Antibody mutations against SUMO1

The target is small ubiquitin-related modifier 1 (SUMO1) from Tremellomycetes: MSDAGSPSNAAETKPKADDNTLNIKIRATDGSEVFFKIKKTTKLNKLKNAYADRVGQDPGAIRLLFDGQRILDNATADDLDMEDGDVVDVLLEPQEAIVTRWQIVSSAVLLAS

The starting antibody Fv, numbered sequentially along each chain, is: VH: EVQLVESGGGLVQPGGSLRLSCAASGFTISSYHISWVRQAPGKGLEWVSVISRGGNTYYADSVKGRFTISRHNSKNTLYLQMNSLRAEDTAVYYCARLSRKSLVWGQGTTVTVSS VL: DIVMTQSPSFLSASVGDRVTITCRASQGVERIFLAWYQQKPGKAPKLLIYAASNLASGVPSRFSGSGSGTEFTLTISSLQPEDFATYYCQQRNYNRVWTFGQGTKLEIK

Modelled complex:
């Protein structure tokens, strides 16, 4: 059975992910939470991009942490031994680094015009 | 109650074969990485093999080509097929769920390889 | 396979001592994949530290883990009578090949 699963139960019990998917909570420093259902084989940079898009942030402006460790771009949920209901924390990248990258890009665009 | 119970150990001659079983209860084995770990008398823990929750299998170099890990999901049971056994394979064999934040560890089954 | 080498293999210490056990990997190991276990004779191993530095549930704060790359340490800040056991590091880079260190037996002086 190759069902990616959209398990939905009306009961109060949290639905169990099927063999191929996990329910992951992304938690921001302001206490907000966004839930994602992902495949075990999903590259976690895809999760980062999906989160950034959902909350209206640049993927380069955020980083994801799992168990206090920065998630490597090419790691999958299975690589990190993630379990159903696990929490991923999101933090902002340092503001100075983001501003410096933006200023460099803006200067390049200005010179080209 | 989460439990792992090993069986199938015994005395076998060098070059012989043996199949270990590990029955799981209280959880679904296909949702976790499940390992075989052995401990020779008076020695430390030695990882032997793992089957990932995605079904991929990996082996310690000392057993590659001789041992095969498998599972039967509907029976919720893990297996270790051991071929071409050697004296150094003598150990207590444990089935273990070595999860990131928790362990489930069986009671072990003894394999003795001796002439 | 990644070889995990612990030092010392045997340690004799007194209650109250600070104890450090080192685990050296033959190749780099990501912190997320490094764990420490405690095993007492006749007992199943107990998880102490996961992801190199996170305390497992119910583990006293006198235990701590640190390190990255090829060198990791387990520290017991003030040894208690119940801490006399054998300690193992373990790696499982990308959940493929797993290896334990050879163990460090910690005995009461």
């Amino acid at each position: 059975m190759s069902d990616a699963g959209s398990p939905s139960n009306a009961a109060e019990t949290k639905p169990k992910a099927d063999d191929n998917t996990l329910n992951i909570k992304i938690r921001a420093t302001d206490g907000s939470e966004v839930f994602f259902k992902i495949k075990k084989t999903t590259k976690l940079n895809k999760l980062k991009n999906a989160y950034a898009d959902r909350v209206g942030q640049d993927p380069g402006a955020i980083r994801l942490l799992f168990d206090g460790q920065r998630i490597l771009d090419n790691a999958t949920a299975d690589d990190l031994d993630m379990e159903d209901g696990d929490v991923v924390d999101v933090l902002l990248e340092p503001q100075e680094a983001i501003v410096t990258r933006w200023q460099i890009v803006s200067s390049a665009v200005l010179l080209a015009s | 109650e989460v439990q792992l119970v090993e069986s199938g150990g015994g005395l076998v001659q060098p070059g012989g074969s043996l199949r270990l079983s590990c029955a799981a209860s209280g959880f679904t084995i296909s949702s976790y990485h499940i390992s075989w770990v052995r401990q020779a008398p008076g020695k430390g823990l030695e990882w032997v093999s793992v089957i990932s929750r995605g079904g991929n299998t990996y082996y310690a170099d000392s057993v590659k080509g001789r041992f095969t890990i498998s599972r039967h999901n509907s029976k919720n049971t893990l297996y270790l097929q051991m071929n071409s056994l050697r004296a150094e394979d003598t150990a207590v064999y444990y089935c273990a769920r070595l999860s990131r934040k928790s362990l489930v560890w069986g009671q072990g089954t003894t394999v003795t390889v001796s002439s | 396979d990644i070889v995990m080498t612990q030092s010392p293999s045997f340690l004799s210490a007194s209650v109250g001592d600070r104890v450090t056990i080192t685990c050296r990997a033959s190749q780099g190991v990501e912190r997320i994949f490094l764990a420490w276990y405690q095993q007492k004779p006749g007992k199943a191993p107990k998880l102490l530290i996961y992801a190199a530095s996170n305390l497992a549930s119910g583990v006293p704060s006198r235990f701590s883990g640190s390190g990255s790359g090829t060198e990791f340490t387990l520290t017991i800040s003030s040894l208690q009578p119940e801490d006399f056991a054998t300690y193992y590091c373990q790696q499982r880079n990308y959940n493929r090949v797993w290896t334990f260190g050879q163990g460090t037996k910690l005995e009461i002086k």

Every structure and effect on binding here is a computed best guess, not a measurement.

Heavy-chain His33 hydrogen-bonds to target Asp81, while light-chain Glu30, Arg31 and Tyr50 meet target Leu72, Gln69 and Asp67, respectively. Could you say whether heavy-chain p.His33Gly with light-chain p.Glu30Asn, p.Arg31Trp and p.Tyr50Val favours binding?

Prediction: No, it is strongly unfavourable. No reliable pose emerges, perhaps because several contacts are disturbed together. The starting design remains the reference.

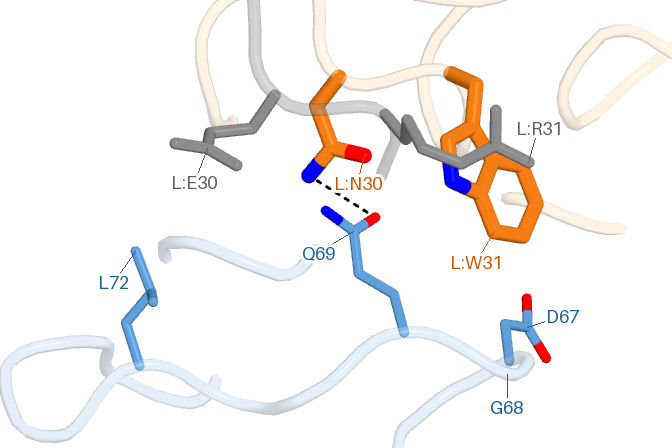
Light-chain p.Glu30Asn and p.Arg31Trp near target Asp67, Gln69 and Leu72, with old side chains gray, new ones orange and target residues blue. Here and below, any dashes link polar atoms that lie close in one sampled model; only those that persist from model to model count as bonds in the text.

Heavy-chain Thr28 has no steady partner, and light-chain Glu30 rests against target Leu72. Is complex formation favoured by heavy-chain p.Thr28Tyr with light-chain p.Glu30Trp?

Prediction: Disfavoured. The candidate's placement is uncertain, so the added aromatic bulk is only a suspect.

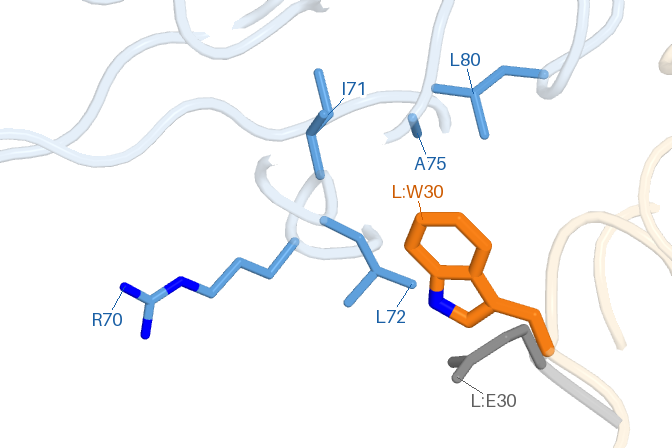
Light-chain p.Glu30Trp overlaid on the earlier pose, near target Arg70, Leu72 and Leu80.

Heavy-chain Arg53 forms salt bridges with target Asp78 and Asp81 and bonds to the Met82 backbone, but presses against like-charged Lys40. Heavy-chain Ser99 grazes target Asp81 and Glu83. What is your verdict on p.Arg53Tyr with p.Ser99Gln?

Prediction: A help, making this the new reference. Tyr53 lies against target Asp78, and the longer Gln99 reaches target Glu83. Heavy-chain His33 gains a hydrogen bond to target Asp78 and heavy-chain Lys101 a salt bridge to target Asp86, though some light-chain contacts lapse. Relief of charge repulsion may contribute, but neither mutation is tested alone.

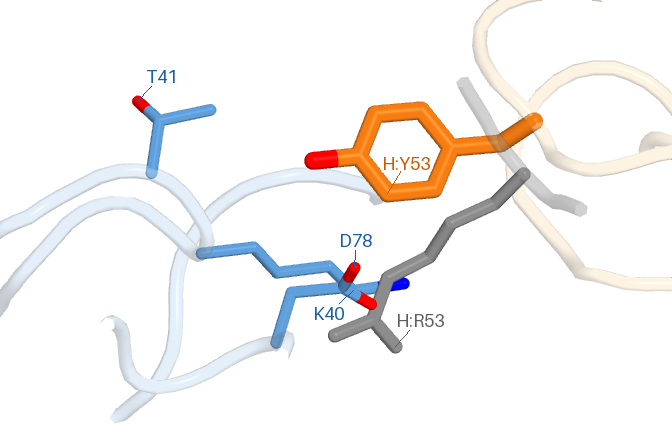
Heavy-chain p.Arg53Tyr, with the old binder overlaid on the new pose, near target Lys40, Thr41 and Asp78.

Heavy-chain Tyr53 now leans on target Asp78, and heavy-chain Ser102 brushes target Glu83. If we swap in p.Tyr53Arg and p.Ser102Glu, does the binder hold on differently?

Prediction: Yes, it loses much of its hold, with no dependable pose. Both mutations could bring like charges together: Arg53 with target Lys40, and Glu102 with target Glu83.

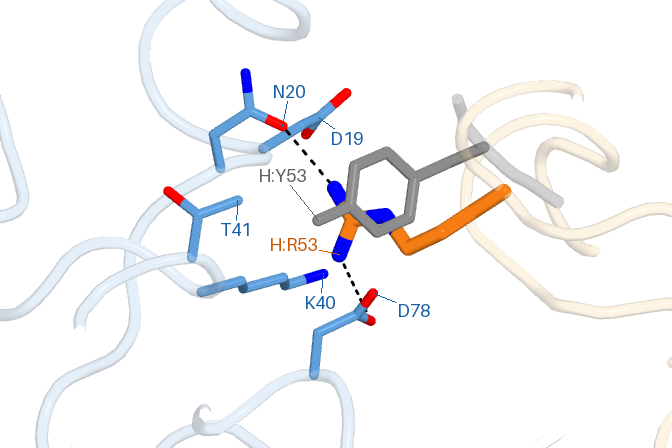
Heavy-chain p.Tyr53Arg near target Lys40, Thr41 and Asp78.

Heavy-chain Ser31 bonds to target Asp19 and Lys40, and heavy-chain Lys101 pairs with target Asp86. Light-chain Tyr50 skims target Asp67, to which light-chain Asn54 hydrogen-bonds. Does heavy-chain p.Ser31Lys and p.Lys101Asn plus light-chain p.Tyr50Arg and p.Asn54Tyr help or hurt?

Prediction: It hurts greatly, and docking becomes uncertain. Neutral asparagine cannot preserve the salt bridge, which may be part of the cost.

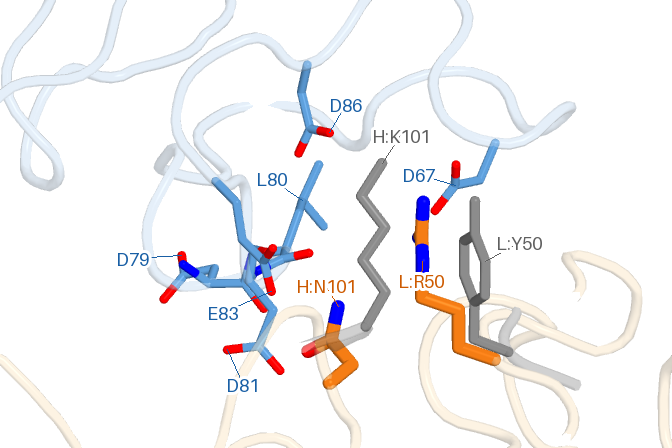
Heavy-chain p.Lys101Asn and light-chain p.Tyr50Arg overlaid on the earlier pose, near target Asp67, Glu83 and Asp86.

Heavy-chain Tyr53 and Lys101 engage target Asp78 and Asp86, while heavy-chain Ser102 and light-chain Tyr50 just reach target Glu83 and Asp67. Is heavy-chain p.Tyr53Lys, p.Lys101Tyr and p.Ser102Asn with light-chain p.Tyr50Ile a favourable change?

Prediction: No, very unfavourable, with no settled pose. Positive charge is plausibly misplaced, leaving target Asp86 and arriving beside target Lys40.

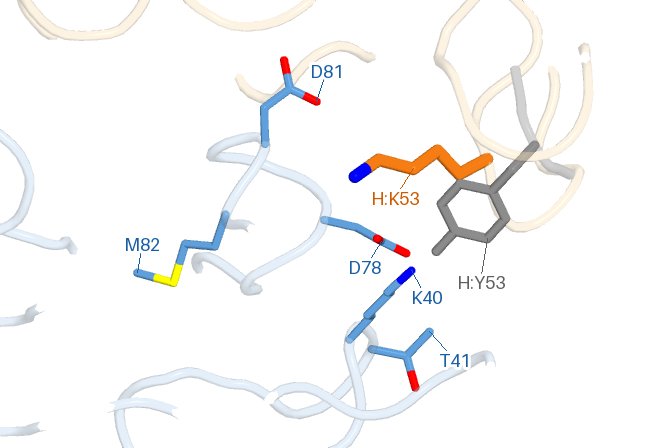
Heavy-chain p.Tyr53Lys near target Lys40, Asp78 and Asp81.

Heavy-chain Tyr32 grazes target Lys40. Light-chain Arg92 bonds to the backbone of target Asp79 and forms a salt bridge with Asp81. Is the complex favoured or disfavoured by heavy-chain p.Tyr32Glu with light-chain p.Arg92Tyr?

Prediction: Strongly disfavoured, and no trustworthy pose appears. Both mutations make the binder more negative, which probably suits this acidic surface poorly.

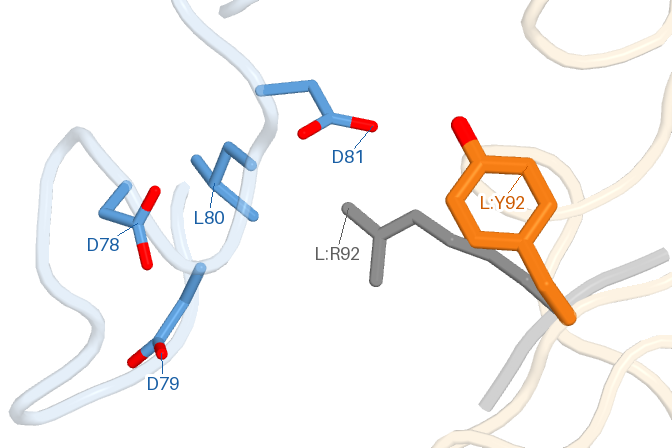
Light-chain p.Arg92Tyr overlaid on the earlier pose, near target Asp79, Leu80 and Asp81.

Heavy-chain Gln99 contacts target Glu83, and light-chain Glu30 brushes target Gln69. Light-chain Arg92 and Arg96 both pair with target Asp81, and Arg96 also with Asp78. Is heavy-chain p.Gln99Arg with light-chain p.Glu30Leu, p.Arg92His and p.Arg96Asn a help or a hindrance?

Prediction: A major hindrance, leaving the pose unresolved. An arginine added elsewhere apparently cannot replace the light-chain pair, although no mutation is isolated.

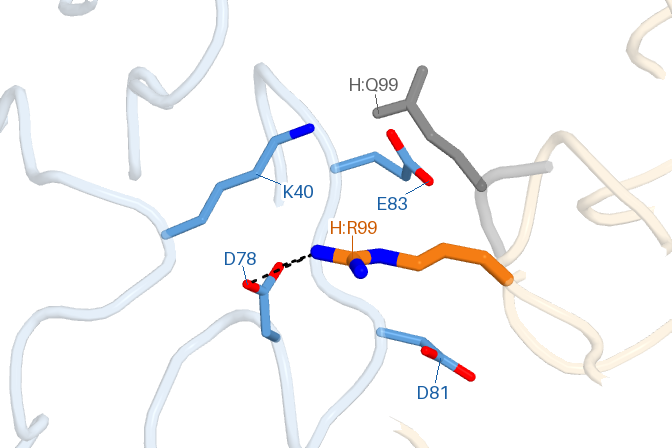
Heavy-chain p.Gln99Arg near target Asp78, Asp81 and Glu83.

Heavy-chain Arg100 lies against target Phe66 and Asp81, forms salt bridges with Asp67 and Asp86, and bonds to the Asp81 backbone. Light-chain Arg31 rests on target Gln69. With heavy-chain p.Arg100Lys and light-chain p.Arg31Gly, does the grip change?

Prediction: Yes, it weakens. Lys100 keeps the salt bridges and the Phe66 contact but loses target Asp81, and Gly31 scarcely reaches target Gln69. Arginine's broad, hydrogen-bonding tip may matter beyond its charge, though the glycine could share the blame.

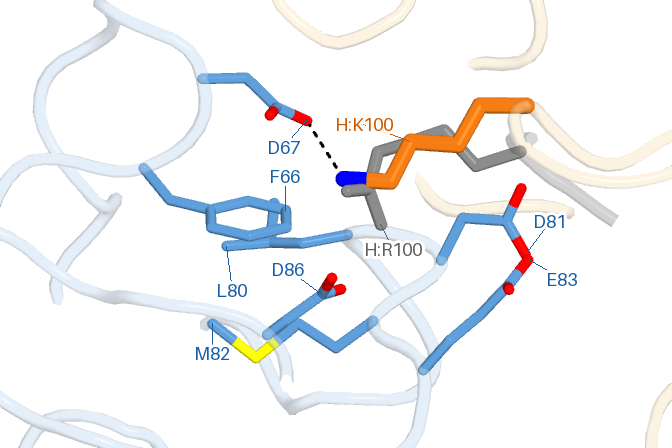
Heavy-chain p.Arg100Lys near target Phe66, Asp67, Asp81 and Asp86.

Heavy-chain Arg100 links target Asp67, Asp81 and Asp86, and heavy-chain Ser102 skims target Glu83. Light-chain Ile32 meets target Phe66 and Leu80, while light-chain Arg96 pairs with target Asp78 and Asp81. Does heavy-chain p.Arg100Ile and p.Ser102Asp plus light-chain p.Ile32Leu and p.Arg96Lys help or hurt?

Prediction: It hurts badly, with no credible pose. Removing a positive charge and adding a negative one among the target's carboxylates is a likely cause.

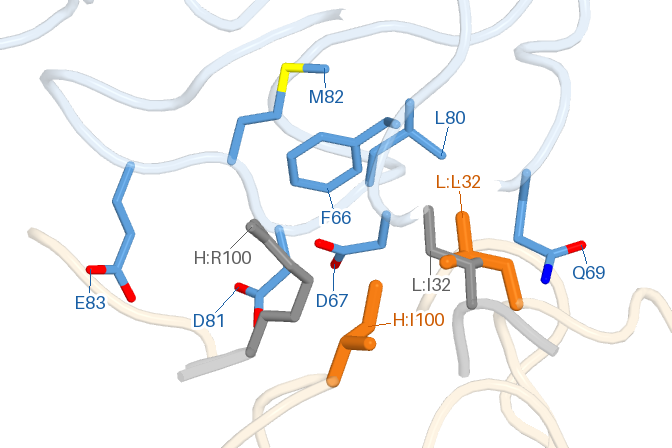
Heavy-chain p.Arg100Ile and light-chain p.Ile32Leu near target Phe66, Asp67, Leu80 and Asp81.

Light-chain Arg31 touches target Gln69, and light-chain Arg96 engages target Asp78 and Asp81. Would you call p.Arg31Asn with p.Arg96Gly favourable?

Prediction: No, unfavourable. Asn31 still meets target Gln69, but Gly96 has no lasting contact. The lost salt bridges are the likelier cost, despite new heavy-chain hydrogen bonds to target Asp19 and Asn20.

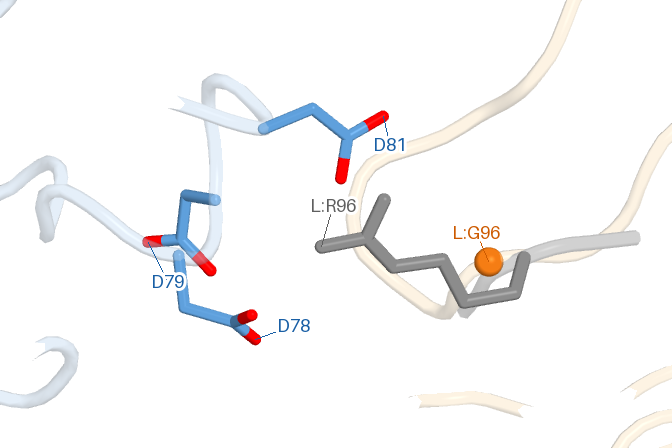
Light-chain p.Arg96Gly near target Asp78, Asp79 and Asp81.

Heavy-chain Ser31 bonds to target Asp19 and Lys40, heavy-chain Tyr32 grazes that lysine, and heavy-chain Tyr53 meets target Asp78. Light-chain Asn54 bonds to target Asp67. Is complex formation favoured by heavy-chain p.Ser31Asp, p.Tyr32Trp and p.Tyr53Asn with light-chain p.Asn54Gly?

Prediction: Heavily disfavoured, and the candidate cannot be placed reliably. Asp31 might repel target Asp19, while the smaller Asn53 and Gly54 offer less to contact.

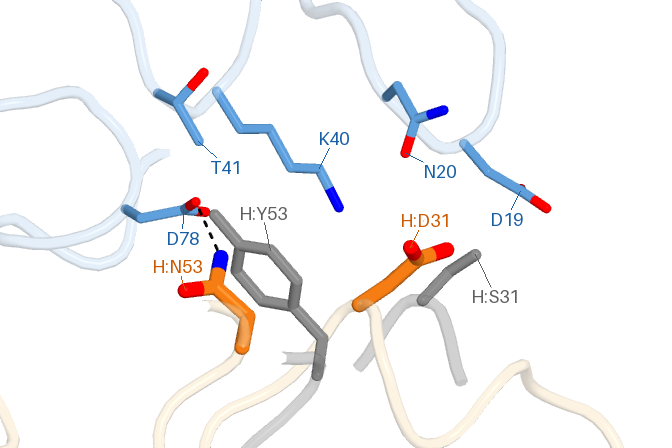
Heavy-chain p.Ser31Asp and p.Tyr53Asn near target Asp19, Lys40 and Asp78.

Heavy-chain Arg100 and light-chain Ala51 both meet target Asp67, and the arginine also engages Phe66, Asp81 and Asp86. What is the verdict on heavy-chain p.Arg100Leu with light-chain p.Ala51Leu?

Prediction: A severe hindrance, without a convincing pose. Leucine cannot form salt bridges, and the extra bulk at position 51 may crowd target Asp67.

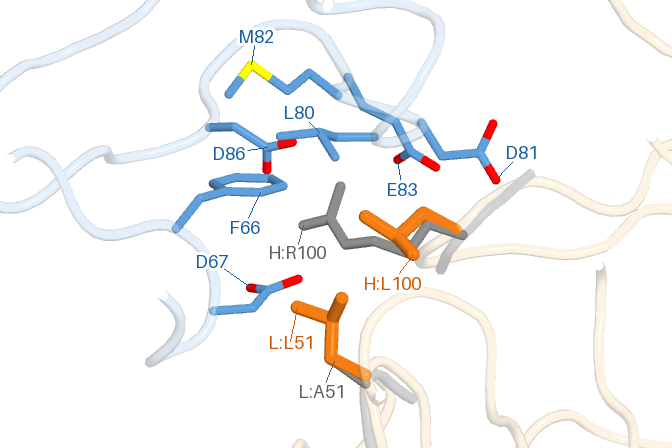
Heavy-chain p.Arg100Leu and light-chain p.Ala51Leu overlaid on the earlier pose, near target Phe66, Asp67 and Asp86.

Light-chain Tyr94 rests on target Asp79, while light-chain Trp98 has no steady partner. If we swap in p.Tyr94Phe and p.Trp98Arg, does the binder hold on differently?

Prediction: Yes, it holds on better and becomes the reference. Phe94 keeps target Asp79 and adds Leu72, while Arg98 only just reaches target Asp81. A more hydrophobic ring beside leucine and extra positive charge near the acids could both contribute.

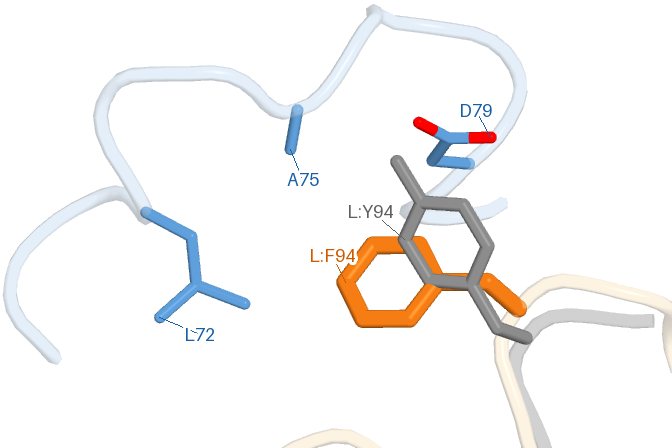
Light-chain p.Tyr94Phe near target Leu72, Ala75 and Asp79.

Heavy-chain Ser52 has no stable contact, and heavy-chain Tyr53 meets target Asp78. Light-chain Phe94 covers target Leu72 and Asp79, and light-chain Arg98 brushes target Asp81. Does heavy-chain p.Ser52Tyr and p.Tyr53Arg plus light-chain p.Phe94Tyr and p.Arg98Leu help or hurt?

Prediction: It hurts a great deal, and the pose is indeterminate. The candidate undoes parts of both earlier gains, perhaps restoring the repulsion with target Lys40.

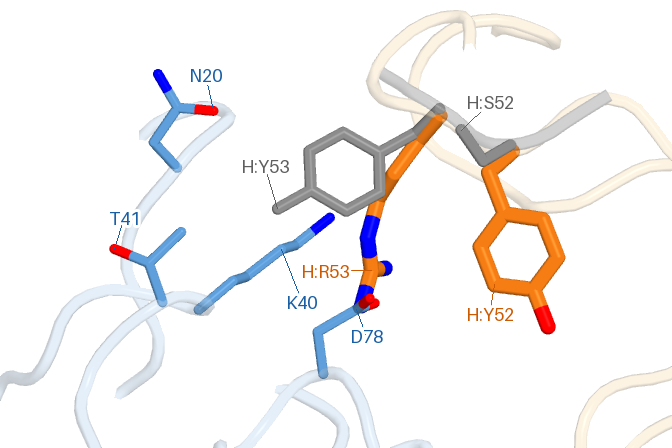
Heavy-chain p.Tyr53Arg and p.Ser52Tyr overlaid on the earlier pose, near target Lys40, Thr41 and Asp78.

Heavy-chain Ser31 and His33 hydrogen-bond to target Lys40 and Asp78, respectively. Light-chain Ile32 meets target Phe66 and Leu80, light-chain Ala51 meets target Asp67, and both backbones bond to target Gln69. Is heavy-chain p.Ser31Ala and p.His33Phe with light-chain p.Ile32Val and p.Ala51Thr favourable?

Prediction: No, markedly unfavourable, with no firm pose. Phenylalanine cannot reproduce histidine's hydrogen bond, and branched threonine may fit poorly against target Asp67.

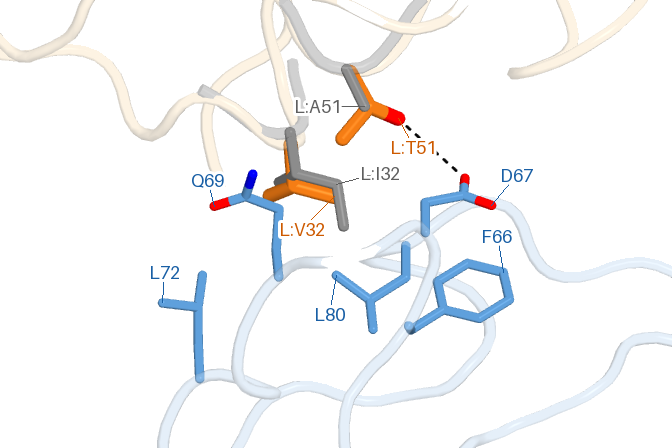
Light-chain p.Ile32Val and p.Ala51Thr near target Phe66, Asp67, Gln69 and Leu80.

Heavy-chain Ser31 bonds through its backbone to target Lys40, while heavy-chain Tyr32 has no steady partner. Light-chain Ile32 and Phe33 touch target Leu80, and Ile32 also Phe66 and Gln69. Is the complex favoured by heavy-chain p.Ser31Asp and p.Tyr32Leu with light-chain p.Ile32Leu and p.Phe33Leu?

Prediction: Disfavoured. Asp31 keeps the backbone bond but sits near like-charged target Asp19, a plausible penalty. Both light-chain leucines retain target Leu80, although position 32 loses target Phe66 and its hydrogen bond to Gln69.

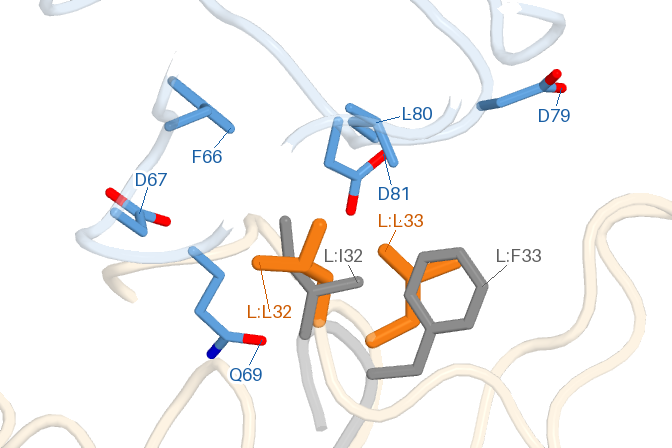
Light-chain p.Ile32Leu and p.Phe33Leu near target Phe66, Gln69 and Leu80.

Light-chain Arg31 rests on target Gln69, and light-chain Ile32 contacts target Phe66, Gln69 and Leu80. Heavy-chain Asn56 and light-chain Val97 make no lasting contact. Could you give a verdict on heavy-chain p.Asn56Ser with light-chain p.Arg31Asn, p.Ile32Ala and p.Val97Ile?

Prediction: A help, and the new reference. Asn31 keeps target Gln69, Ala32 only skims target Gln69 and Leu80, and Ser56 and Ile97 stay clear. Heavy-chain Arg100 gains a backbone hydrogen bond to target Asp81 and light-chain Phe94 reaches target Ala75, but light-chain Arg96 releases target Asp78. The smaller alanine may let the loops resettle, though the contacts do not clearly explain the gain.

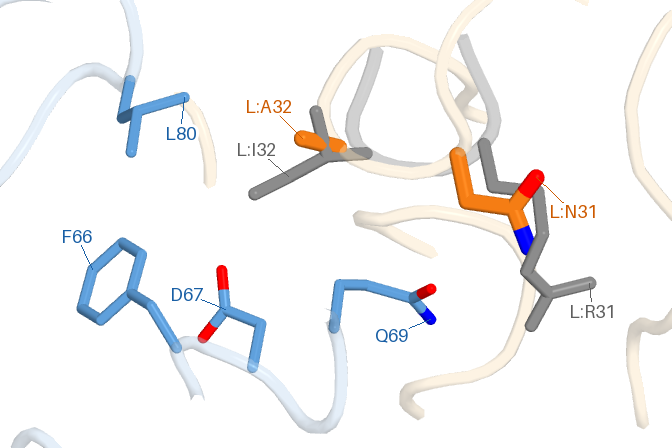
Light-chain p.Ile32Ala and p.Arg31Asn near target Phe66, Gln69 and Leu80.

This candidate is the best overall, predicted to bind far better than the start, with a moderately confident interface. It carries heavy-chain p.Arg53Tyr, p.Asn56Ser and p.Ser99Gln, and light-chain p.Arg31Asn, p.Ile32Ala, p.Tyr94Phe, p.Val97Ile and p.Trp98Arg.

Its sequence is: VH: EVQLVESGGGLVQPGGSLRLSCAASGFTISSYHISWVRQAPGKGLEWVSVISYGGSTYYADSVKGRFTISRHNSKNTLYLQMNSLRAEDTAVYYCARLQRKSLVWGQGTTVTVSS VL: DIVMTQSPSFLSASVGDRVTITCRASQGVENAFLAWYQQKPGKAPKLLIYAASNLASGVPSRFSGSGSGTEFTLTISSLQPEDFATYYCQQRNFNRIRTFGQGTKLEIK

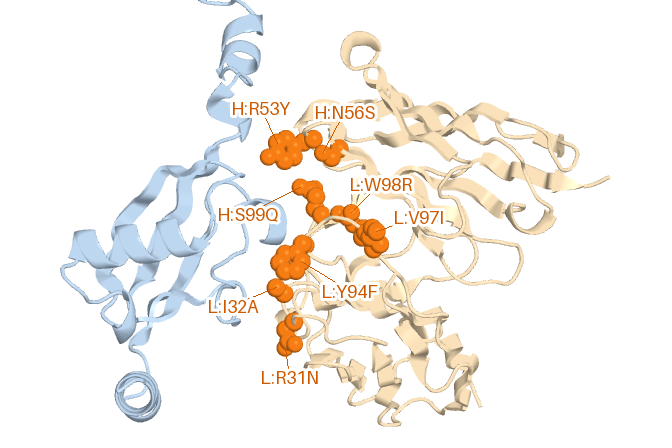
The final complex, with the target pale blue, the binder pale orange and side chains that differ from the start as orange spheres.

What does this target want from a binder? The predictions favour well-placed positive charge and hydrogen-bond donors against its acidic surface. Heavy-chain Arg100 is central, spanning target Phe66, Asp67, Asp81 and Asp86. Heavy-chain His33 and Gln99 supply polar partners for target Asp78 and Glu83, while light-chain Arg92 and Asn95 bond along target Asp78 to Asp81.

They also favour aromatic rings at light-chain 33 and 94 over target Leu72, Ala75 and Leu80, and neutral tyrosine at heavy-chain 53 between target Lys40 and Asp78. Small alanine at light-chain 51 and asparagine at light-chain 54 suit target Asp67.

The predictions disfavour positive charge at heavy-chain 53, acids at heavy-chain 31 or 102, and replacing heavy-chain Arg100 or Lys101 or light-chain Arg92 or Arg96. Because every candidate combines mutations, each of these preferences remains an inference.